# Substitutions in a nanobody designed against the molybdopterin synthase sulfur carrier subunit

Target, the molybdopterin synthase sulfur carrier subunit (Terrabacteria group): MNVTVKLFAQHRAAAGVSELEVGLAAGATARDAVAAVVERFGEIDPRGSMIAVNSRYAKPDQELAESDEVAILPPVSGG

Starting binder, a 124-residue nanobody: AVQLQASGGGFVQPGGSLRLSCAASGFSISDYSMGWFRQAPGKEREFVSYIDRSGIIKYYEDSVKGRFTISRDNSKNTVYLQMNSLRAEDTATYYCAATRYKRPPTNEEDYDYWGQGTQVTVSS

The predicted pose of the binder on its target:
Amino acid sequence: MNVTVKLFAQHRAAAGVSELEVGLAAGATARDAVAAVVERFGEIDPRGSMIAVNSRYAKPDQELAESDEVAILPPVSGG
Amino acid sequence: AVQLQASGGGFVQPGGSLRLSCAASGFSISDYSMGWFRQAPGKEREFVSYIDRSGIIKYYEDSVKGRFTISRDNSKNTVYLQMNSLRAEDTATYYCAATRYKRPPTNEEDYDYWGQGTQVTVSS
């Protein structure tokens, strides 16, 4: 299963790109997509970030579908 | 000797498909991220696609996204580029390259090893 992970602000700067295709197992969640990116790009710090799936805020345990768009949205206050 | 050998290029009609292979010798690709670049006559070499060492993270240049798929088979020490829905503007020499960087680098200066290239020609 492949999803798109979009990166913004400091996360985009740390990765050097604005989006990635991420391969995940069937039944993977939004948390799994974030974890895969963070594990491979240790310069990305997801603390205080919100997750959106297809432009809607999502809980970390929300299951993903093929071609879903997962955004890691950094906190407004840096916290 | 360390080598990357790209193959699978050829002549194809618009809308057609090709699958490029890039076989490594003298080192293991399991420790490297891999990329494809291309160069059309009279143009600078440009980034096409990237795959991290695990194969979990991929990145594509906008003009090929949705049409090209990068993959790797570490047991065969080979990286692939599946090219579908080919267009005349995809005509170029395609090069594979290897890098140790964790993030997807689009700058050719960041790649340690380079293949010889394989010609892809898309013409009616």

The site centred on a target strand running from Glu19 to Gly23, flanked by Ala15 and Val17 and by a helix end bearing Val37, Arg40 and the adjoining Phe41. In the binder's CDR2, Ile56 and Lys58 paired with this strand through backbone hydrogen bonds, Ile57 lay against a largely hydrophobic patch, and Asp52 and Ser54 engaged target Arg40. CDR3 added packing through Arg103 and Pro104, while framework Lys65 formed a salt bridge with target Glu19.

All structures and effects on binding were computational predictions, not laboratory measurements. Numbering is sequential along each chain and follows no antibody scheme. Each variant was made from, and compared with, the best design so far, termed the baseline.

## 1. p.Ile56Trp and p.Ile57Val

In summary, p.Ile56Trp with p.Ile57Val was a predicted setback. Binder Ile56 had paired with target Gly23, and Ile57 had rested against target Leu20, Val22, Val37, Arg40 and Phe41. The variant could not be placed reliably, so the effects of a bulky indole and a shortened hydrophobic anchor remained unresolved. The starting design stayed the baseline.

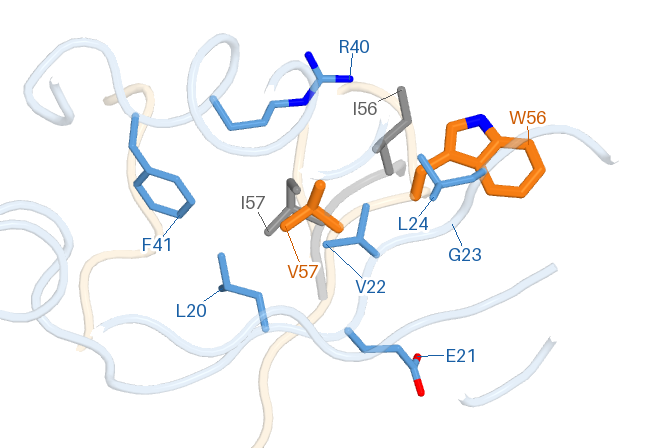
Substitutions p.Ile56Trp and p.Ile57Val, with old side chains in gray, new ones in orange, and target residues including Leu20, Val22, Gly23 and Arg40 in blue. Dashes in these pictures mark polar contacts in a single prediction; the discussion ignores those that don't recur across predictions.

## 2. p.Ile56Asn and p.Lys58Thr

Together, p.Ile56Asn and p.Lys58Thr were predicted to leave the nanobody binding less tightly. The original residues had supplied the backbone bonds to target Gly23 and Glu21. Asparagine's low strand propensity may have disturbed that pairing, but no dependable complex emerged to support this, and neither substitution was kept.

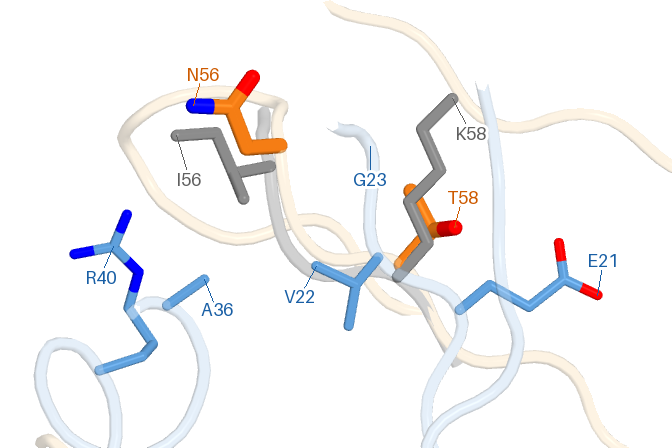
Substitutions p.Ile56Asn and p.Lys58Thr beside target Glu21, Val22, Gly23, Ala36 and Arg40.

## 3. p.Ser54Gly and p.Tyr59Gln

With p.Ser54Gly and p.Tyr59Gln, predicted affinity was roughly maintained. Binder position 54 lost its hydrogen bond to target Arg40, and position 59 kept its contact with target Val17 while exchanging Glu19 for Leu20. Binder Tyr50 and Lys102 gained hydrogen bonds to target Arg40, and Lys58 a salt bridge to target Glu21, whereas Asp52 lost its bridge to Arg40 and Ile57 left target Phe41. Gains and losses may have cancelled, and the baseline was unchanged.

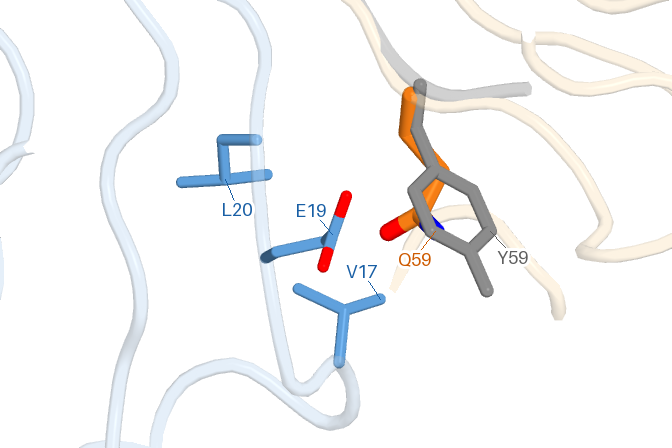
Substitution p.Tyr59Gln with target Val17, Glu19 and Leu20.

## 4. p.Arg103Ser

Evaluation of p.Arg103Ser gave a tighter predicted binder than the baseline. The arginine had leaned on target Ala15 and Phe41; the serine instead formed a backbone hydrogen bond with target Arg40. The gains at binder Tyr50, Lys58 and Lys102 and the losses at Asp52 and Ile57 matched those of variant 3, so they were unlikely to be the whole explanation. Removing a long, positive side chain plausibly helped CDR3 settle beside target Arg40. Ser103 was carried forward.

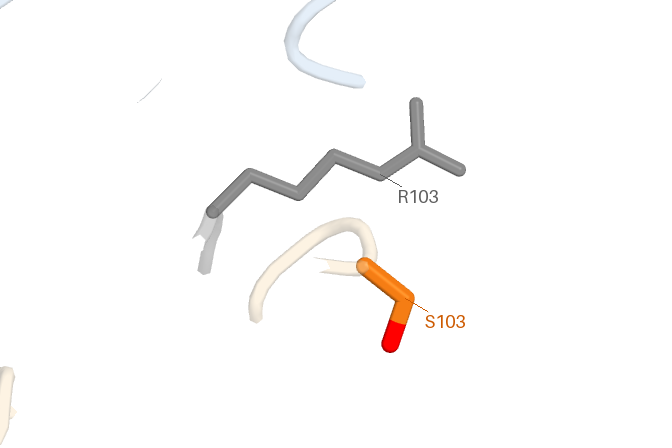
Substitution p.Arg103Ser, with the old binder laid onto the new pose and no target residue close enough to be drawn.

## 5. p.Lys58Tyr and p.Tyr59Leu

The pair p.Lys58Tyr and p.Tyr59Leu amounted to a large predicted setback. Tyr58 preserved the backbone bond and packing with target Glu21 but could not replace lysine's salt bridge. Leu59 touched target Val17 and Leu20 but no longer Glu19, and binder Pro105 withdrew from Val17. The lost charge pair was a plausible contributor, though not isolated. Both substitutions were discarded.

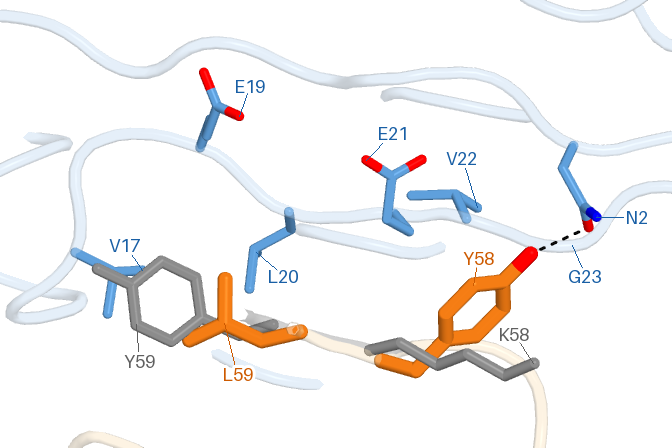
Substitutions p.Lys58Tyr and p.Tyr59Leu with target Asn2, Val17 and Glu19 to Gly23.

## 6. p.Pro104Tyr

According to the prediction, p.Pro104Tyr left the nanobody binding far less tightly. Pro104 had nestled against target Ala15 and Gly16, and the variant had no trustworthy binding orientation. A large aromatic ring may have fitted poorly there, or the loop may have needed proline's rigidity. Pro104 was retained.

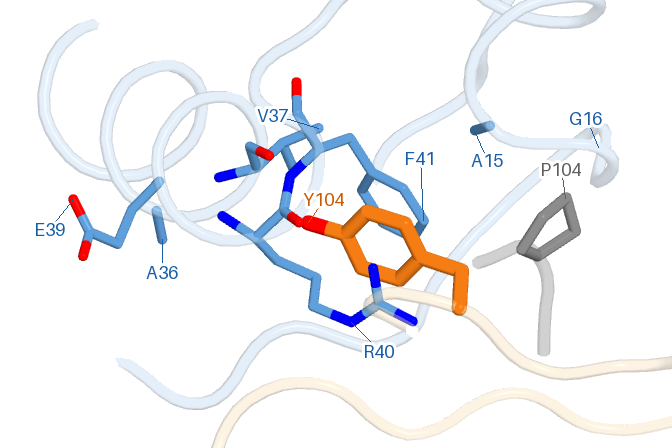
Substitution p.Pro104Tyr laid onto the earlier design's pose, with target residues including Ala15, Gly16, Arg40 and Phe41.

## 7. p.Pro105Arg

After p.Pro105Arg, computed affinity worsened sharply. Pro105 had covered target Val17 and Phe41, a nonpolar surface presumably ill suited to a flexible, charged side chain. The variant's placement was too uncertain to assign new contacts, and the proline stayed.

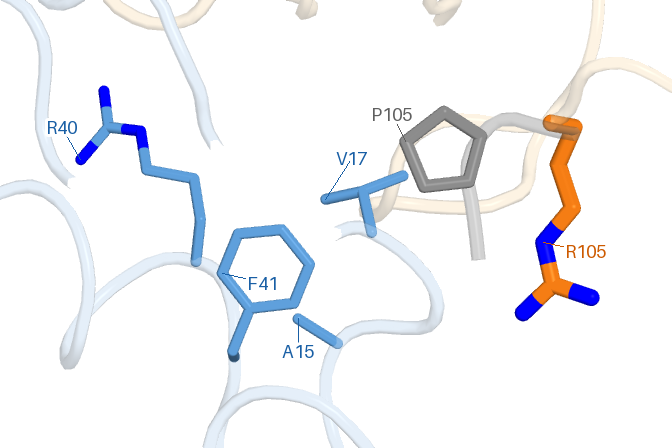
Substitution p.Pro105Arg near target Ala15, Val17, Arg40 and Phe41.

## 8. p.Lys58Arg

The next substitution was p.Lys58Arg, and the result was a tighter modelled binder than the baseline. Arg58 kept lysine's backbone bond, packing and salt bridge with target Glu21, and added a hydrogen bond to target Asn2. Its broad guanidinium group apparently served both partners at once. This variant became the baseline.

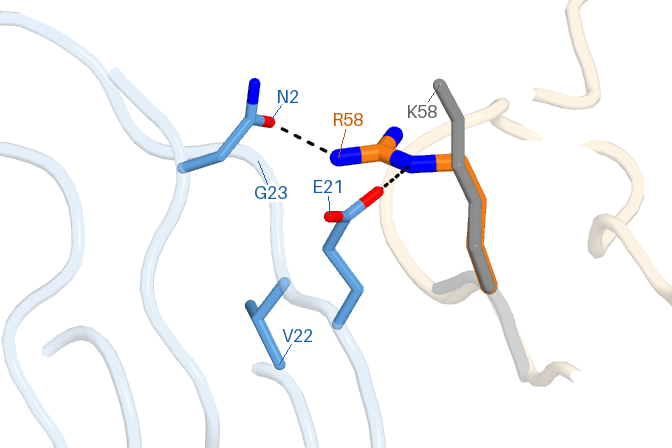
Substitution p.Lys58Arg with target Asn2, Glu21, Val22 and Gly23.

## 9. p.Ser33Asp and p.Ile56Arg

Taken together, p.Ser33Asp and p.Ile56Arg were a predicted improvement. In CDR1, Ser33 had made no persistent contact, whereas Asp33 formed a salt bridge with target Arg40. Arg56 retained the backbone bond to target Gly23 and added a salt bridge with target Glu39. Both charges complemented the target helix, although this comparison could not divide the credit. Both were carried forward.

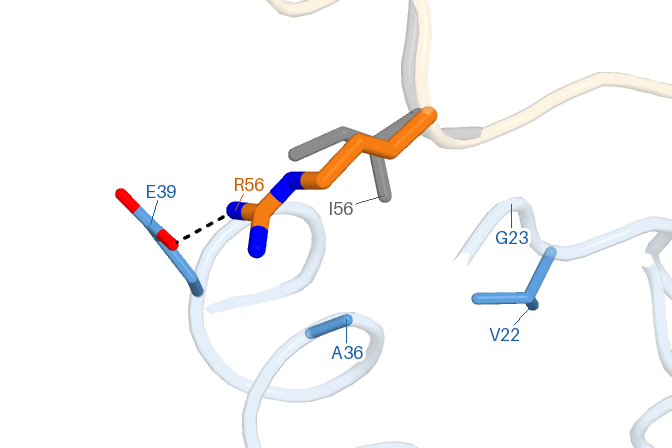
Substitution p.Ile56Arg with target Val22, Gly23, Ala36 and Glu39.

## 10. p.Arg56Val

Substitution p.Arg56Val was expected to leave binding much weaker. Valine still paired with target Gly23, but the Glu39 salt bridge disappeared. Binder Ile57 gained packing, yet Ser103, Pro104 and Pro105 each lost a contact, and binder Arg53 approached the like-charged target Arg40. Strand pairing alone thus seemed insufficient at position 56, and arginine was kept.

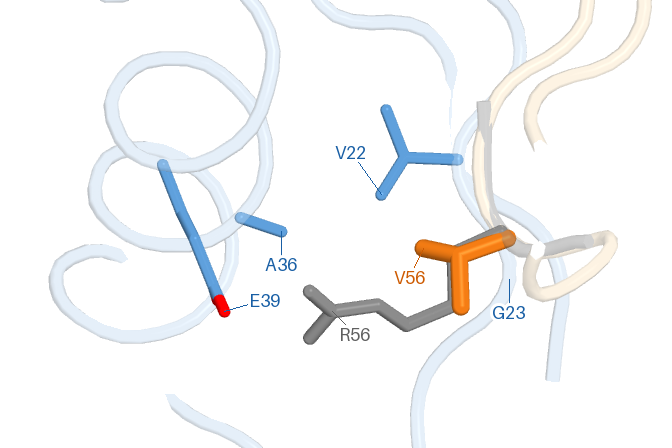
Substitution p.Arg56Val beside target Val22, Gly23, Ala36 and Glu39.

## 11. p.Asp52Ser and p.Tyr59Asp

With p.Asp52Ser and p.Tyr59Asp, predicted affinity fell steeply. Asp52 had only grazed target Arg40, while Tyr59 had spanned target Val17, Glu19 and Leu20. A carboxylate at 59 could have sacrificed that packing and repelled Glu19, but no reliable structure was available to check this. The baseline stood.

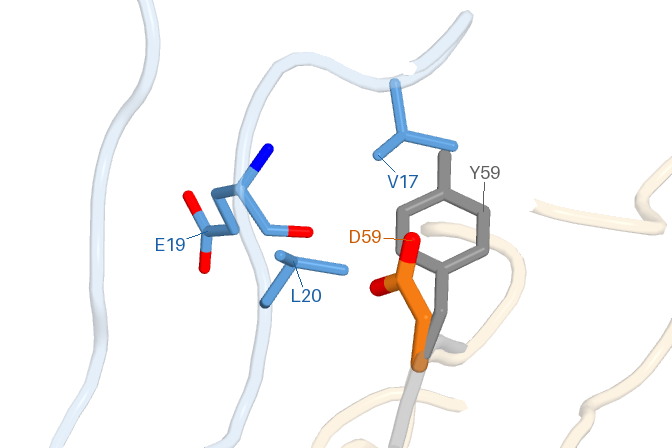
Substitution p.Tyr59Asp laid onto the earlier design's pose, with target Val17, Glu19 and Leu20.

## 12. p.Arg56Tyr

Evaluation of p.Arg56Tyr gave a far looser predicted binder than the baseline. Arg56 had engaged target Gly23 and Glu39; with tyrosine, the complex was poorly defined. A neutral ring could not supply the salt bridge, which may explain the loss. The substitution was dropped.

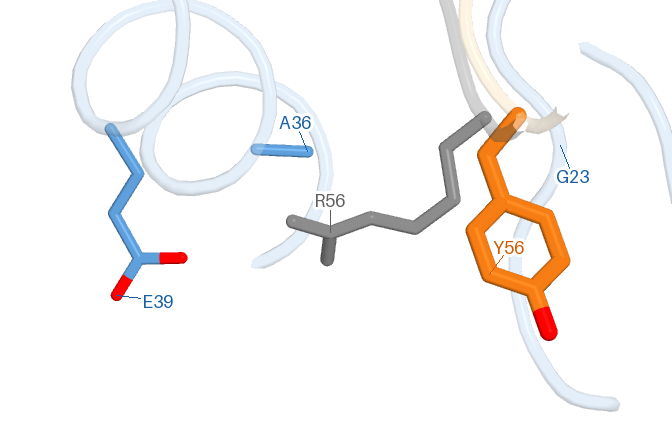
Substitution p.Arg56Tyr near target Gly23, Ala36 and Glu39.

## 13. p.Arg56Ile

The reversion p.Arg56Ile was a major computed setback. The bond to target Gly23 survived, but the Glu39 bridge was lost, along with the same CDR3 contacts as in variant 10. New packing of binder Ile57 and Pro104 on target Phe41 evidently did not compensate. Because Asp33 remained, this comparison isolated Arg56 and suggested that it had contributed substantially to variant 9. Arg56 stayed.

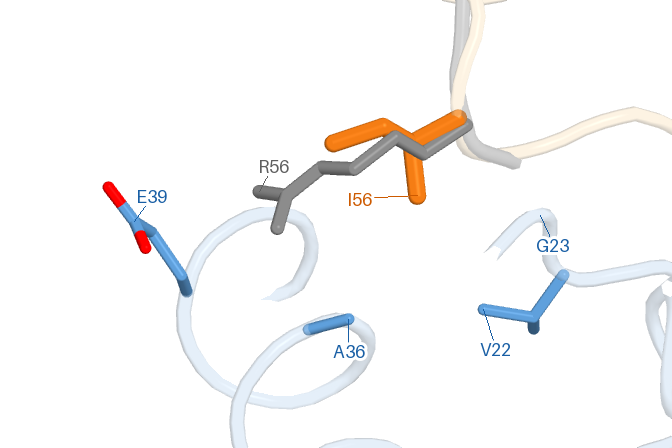
Substitution p.Arg56Ile with target Val22, Gly23, Ala36 and Glu39.

## 14. p.Ser103Gly and p.Pro105Ser

In the model, p.Ser103Gly and p.Pro105Ser left the nanobody binding much less tightly. Gly103 lost the backbone bond to target Arg40, and Ser105 did not reproduce proline's packing on target Val17 and Phe41. Binder Lys102 also lost its bond to Arg40, although Asp52 regained its salt bridge. Greater loop flexibility and reduced nonpolar contact were both possible causes. Neither change was adopted.

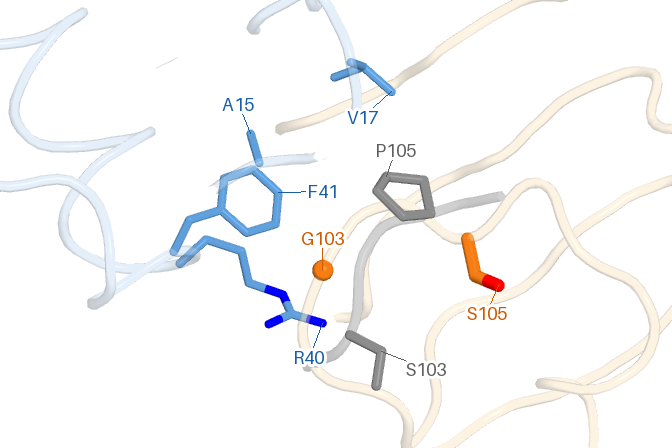
Substitutions p.Ser103Gly and p.Pro105Ser with target Ala15, Val17, Arg40 and Phe41.

## 15. p.Tyr50Arg and p.Asp52Ser

Following p.Tyr50Arg and p.Asp52Ser, modelled affinity worsened greatly. Tyr50's hydrogen bond to target Arg40 gave way to a nearby positive charge, and binder Arg53 also lay close to that residue. Ser52, like the aspartate, made only marginal contact. Adding a cation while removing an anion probably made this region repel Arg40, and the pair was rejected.

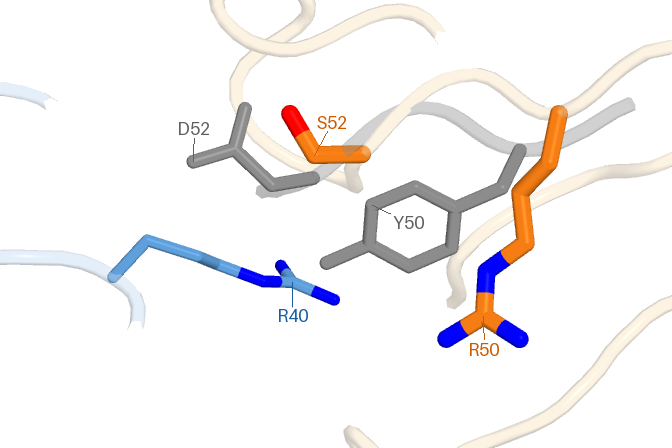
Substitutions p.Tyr50Arg and p.Asp52Ser around target Arg40.

## 16. p.Asp52Gln and p.Arg58Tyr

The variant combining p.Asp52Gln and p.Arg58Tyr was a much looser predicted binder than the baseline. Gln52 made fuller contact with target Arg40, and Tyr58 kept hydrogen bonds to target Asn2 and the Glu21 backbone. However, position 58 lost its salt bridge, and binder Ile57 left target Ala36. As in variant 5, a cation at 58 appeared valuable, even though binder Lys65 now bridged to Glu21; an effect of Gln52 could not be excluded. The baseline was unchanged.

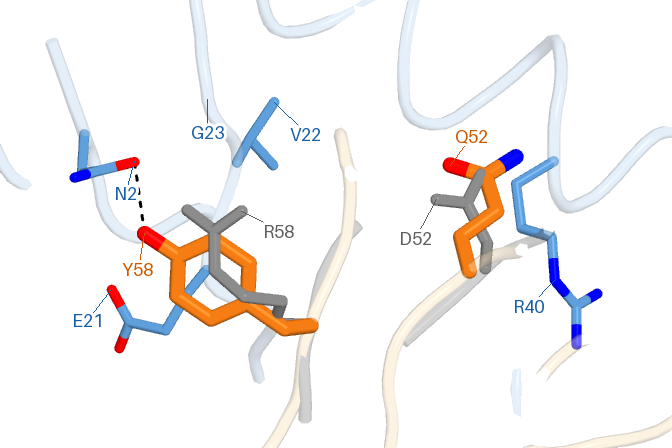
Substitutions p.Asp52Gln and p.Arg58Tyr with target Asn2, Glu21, Val22, Gly23 and Arg40.

## 17. p.Asp52Tyr

On its own, p.Asp52Tyr was a severe predicted setback. Asp52's glancing contact with target Arg40 did not explain so large an effect, and the variant yielded no credible arrangement. Crowding or the loss of negative charge were possibilities. Asp52 was retained.

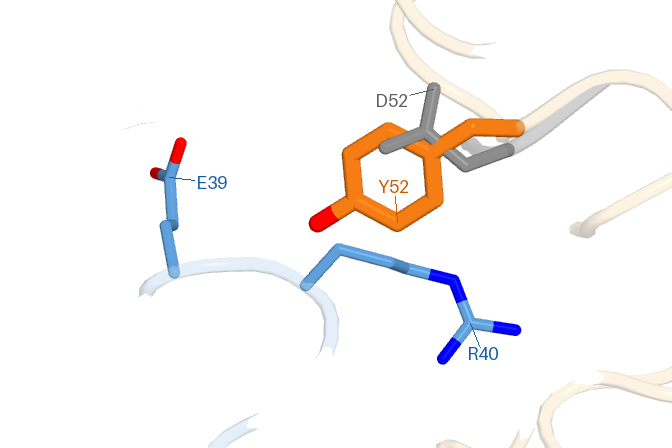
Substitution p.Asp52Tyr near target Glu39 and Arg40.

## 18. p.Arg56Phe and p.Arg58His

Jointly, p.Arg56Phe and p.Arg58His were predicted to leave binding far weaker. The arginines had paired with the target strand and formed salt bridges with target Glu39 and Glu21. Phenylalanine and a mostly neutral histidine would be unlikely to sustain either bridge, although their contacts could not be determined. Both arginines were kept.

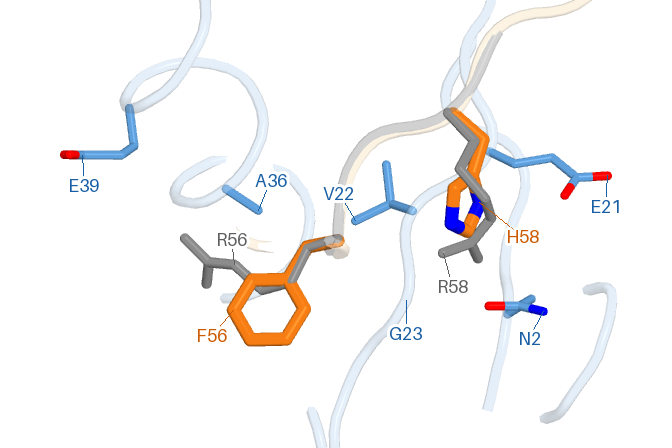
Substitutions p.Arg56Phe and p.Arg58His with target residues including Asn2, Glu21, Gly23 and Glu39.

## 19. p.Tyr50Ala

With p.Tyr50Ala, computed affinity dropped markedly. Alanine lost the hydrogen bond to target Arg40 and made no lasting contact. Binder Ile57 also left target Val22 and Ala36, while Tyr59 exchanged target Glu19 for Phe41, suggesting that Tyr50 had helped position the neighbouring CDR2 residues. The substitution was not kept.

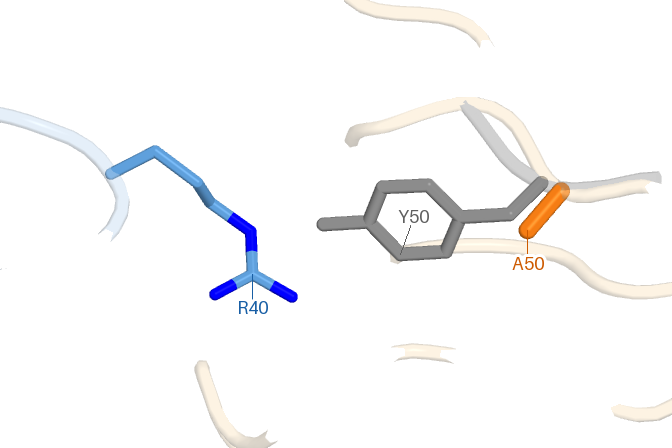
Substitution p.Tyr50Ala beside target Arg40.

## Final design and target preferences

The best design was variant 9, carrying p.Ser33Asp, p.Ile56Arg, p.Lys58Arg and p.Arg103Ser. It was predicted to bind far better than the starting nanobody, and its interface was modelled with confidence.

Final sequence: AVQLQASGGGFVQPGGSLRLSCAASGFSISDYDMGWFRQAPGKEREFVSYIDRSGRIRYYEDSVKGRFTISRDNSKNTVYLQMNSLRAEDTATYYCAATRYKSPPTNEEDYDYWGQGTQVTVSS

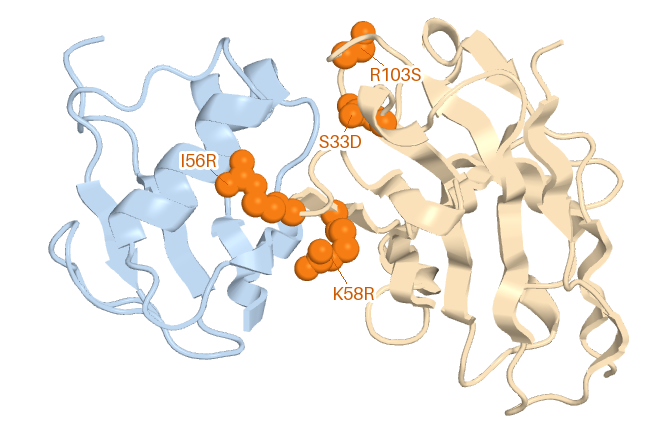
The whole final complex, with the target in pale blue, the binder in pale orange, and side chains that differ from the start as orange spheres.

The predictions favored a CDR2 strand paired with the backbone of target Glu21 and Gly23, with arginine at binder position 56 to reach target Glu39 and at 58 to reach target Glu21 and Asn2. Alongside these, binder Ile57 covered target Leu20, Val22 and Ala36, Tyr59 lay across target Val17, Glu19 and Leu20, and Lys65 bridged to Glu19, although none of the three was tested alone.

Around target Arg40, the favored design offered hydrogen-bonding and acidic partners: Tyr50, Asp33, and backbone bonds involving Lys102 and Ser103, with Asp52 nearby. In CDR3, the predictions preferred serine to arginine at 103, and compact prolines at 104 and 105 against target Ala15 to Val17 and Phe41. They disfavored neutral replacements for Arg56, truncation of Tyr50, a bulky ring at 52, and large residues in place of either proline. On the weaker evidence of paired substitutions, they also argued against losing the positive charge at 58, placing an acid at 59, or adding a cation at 50 beside target Arg40.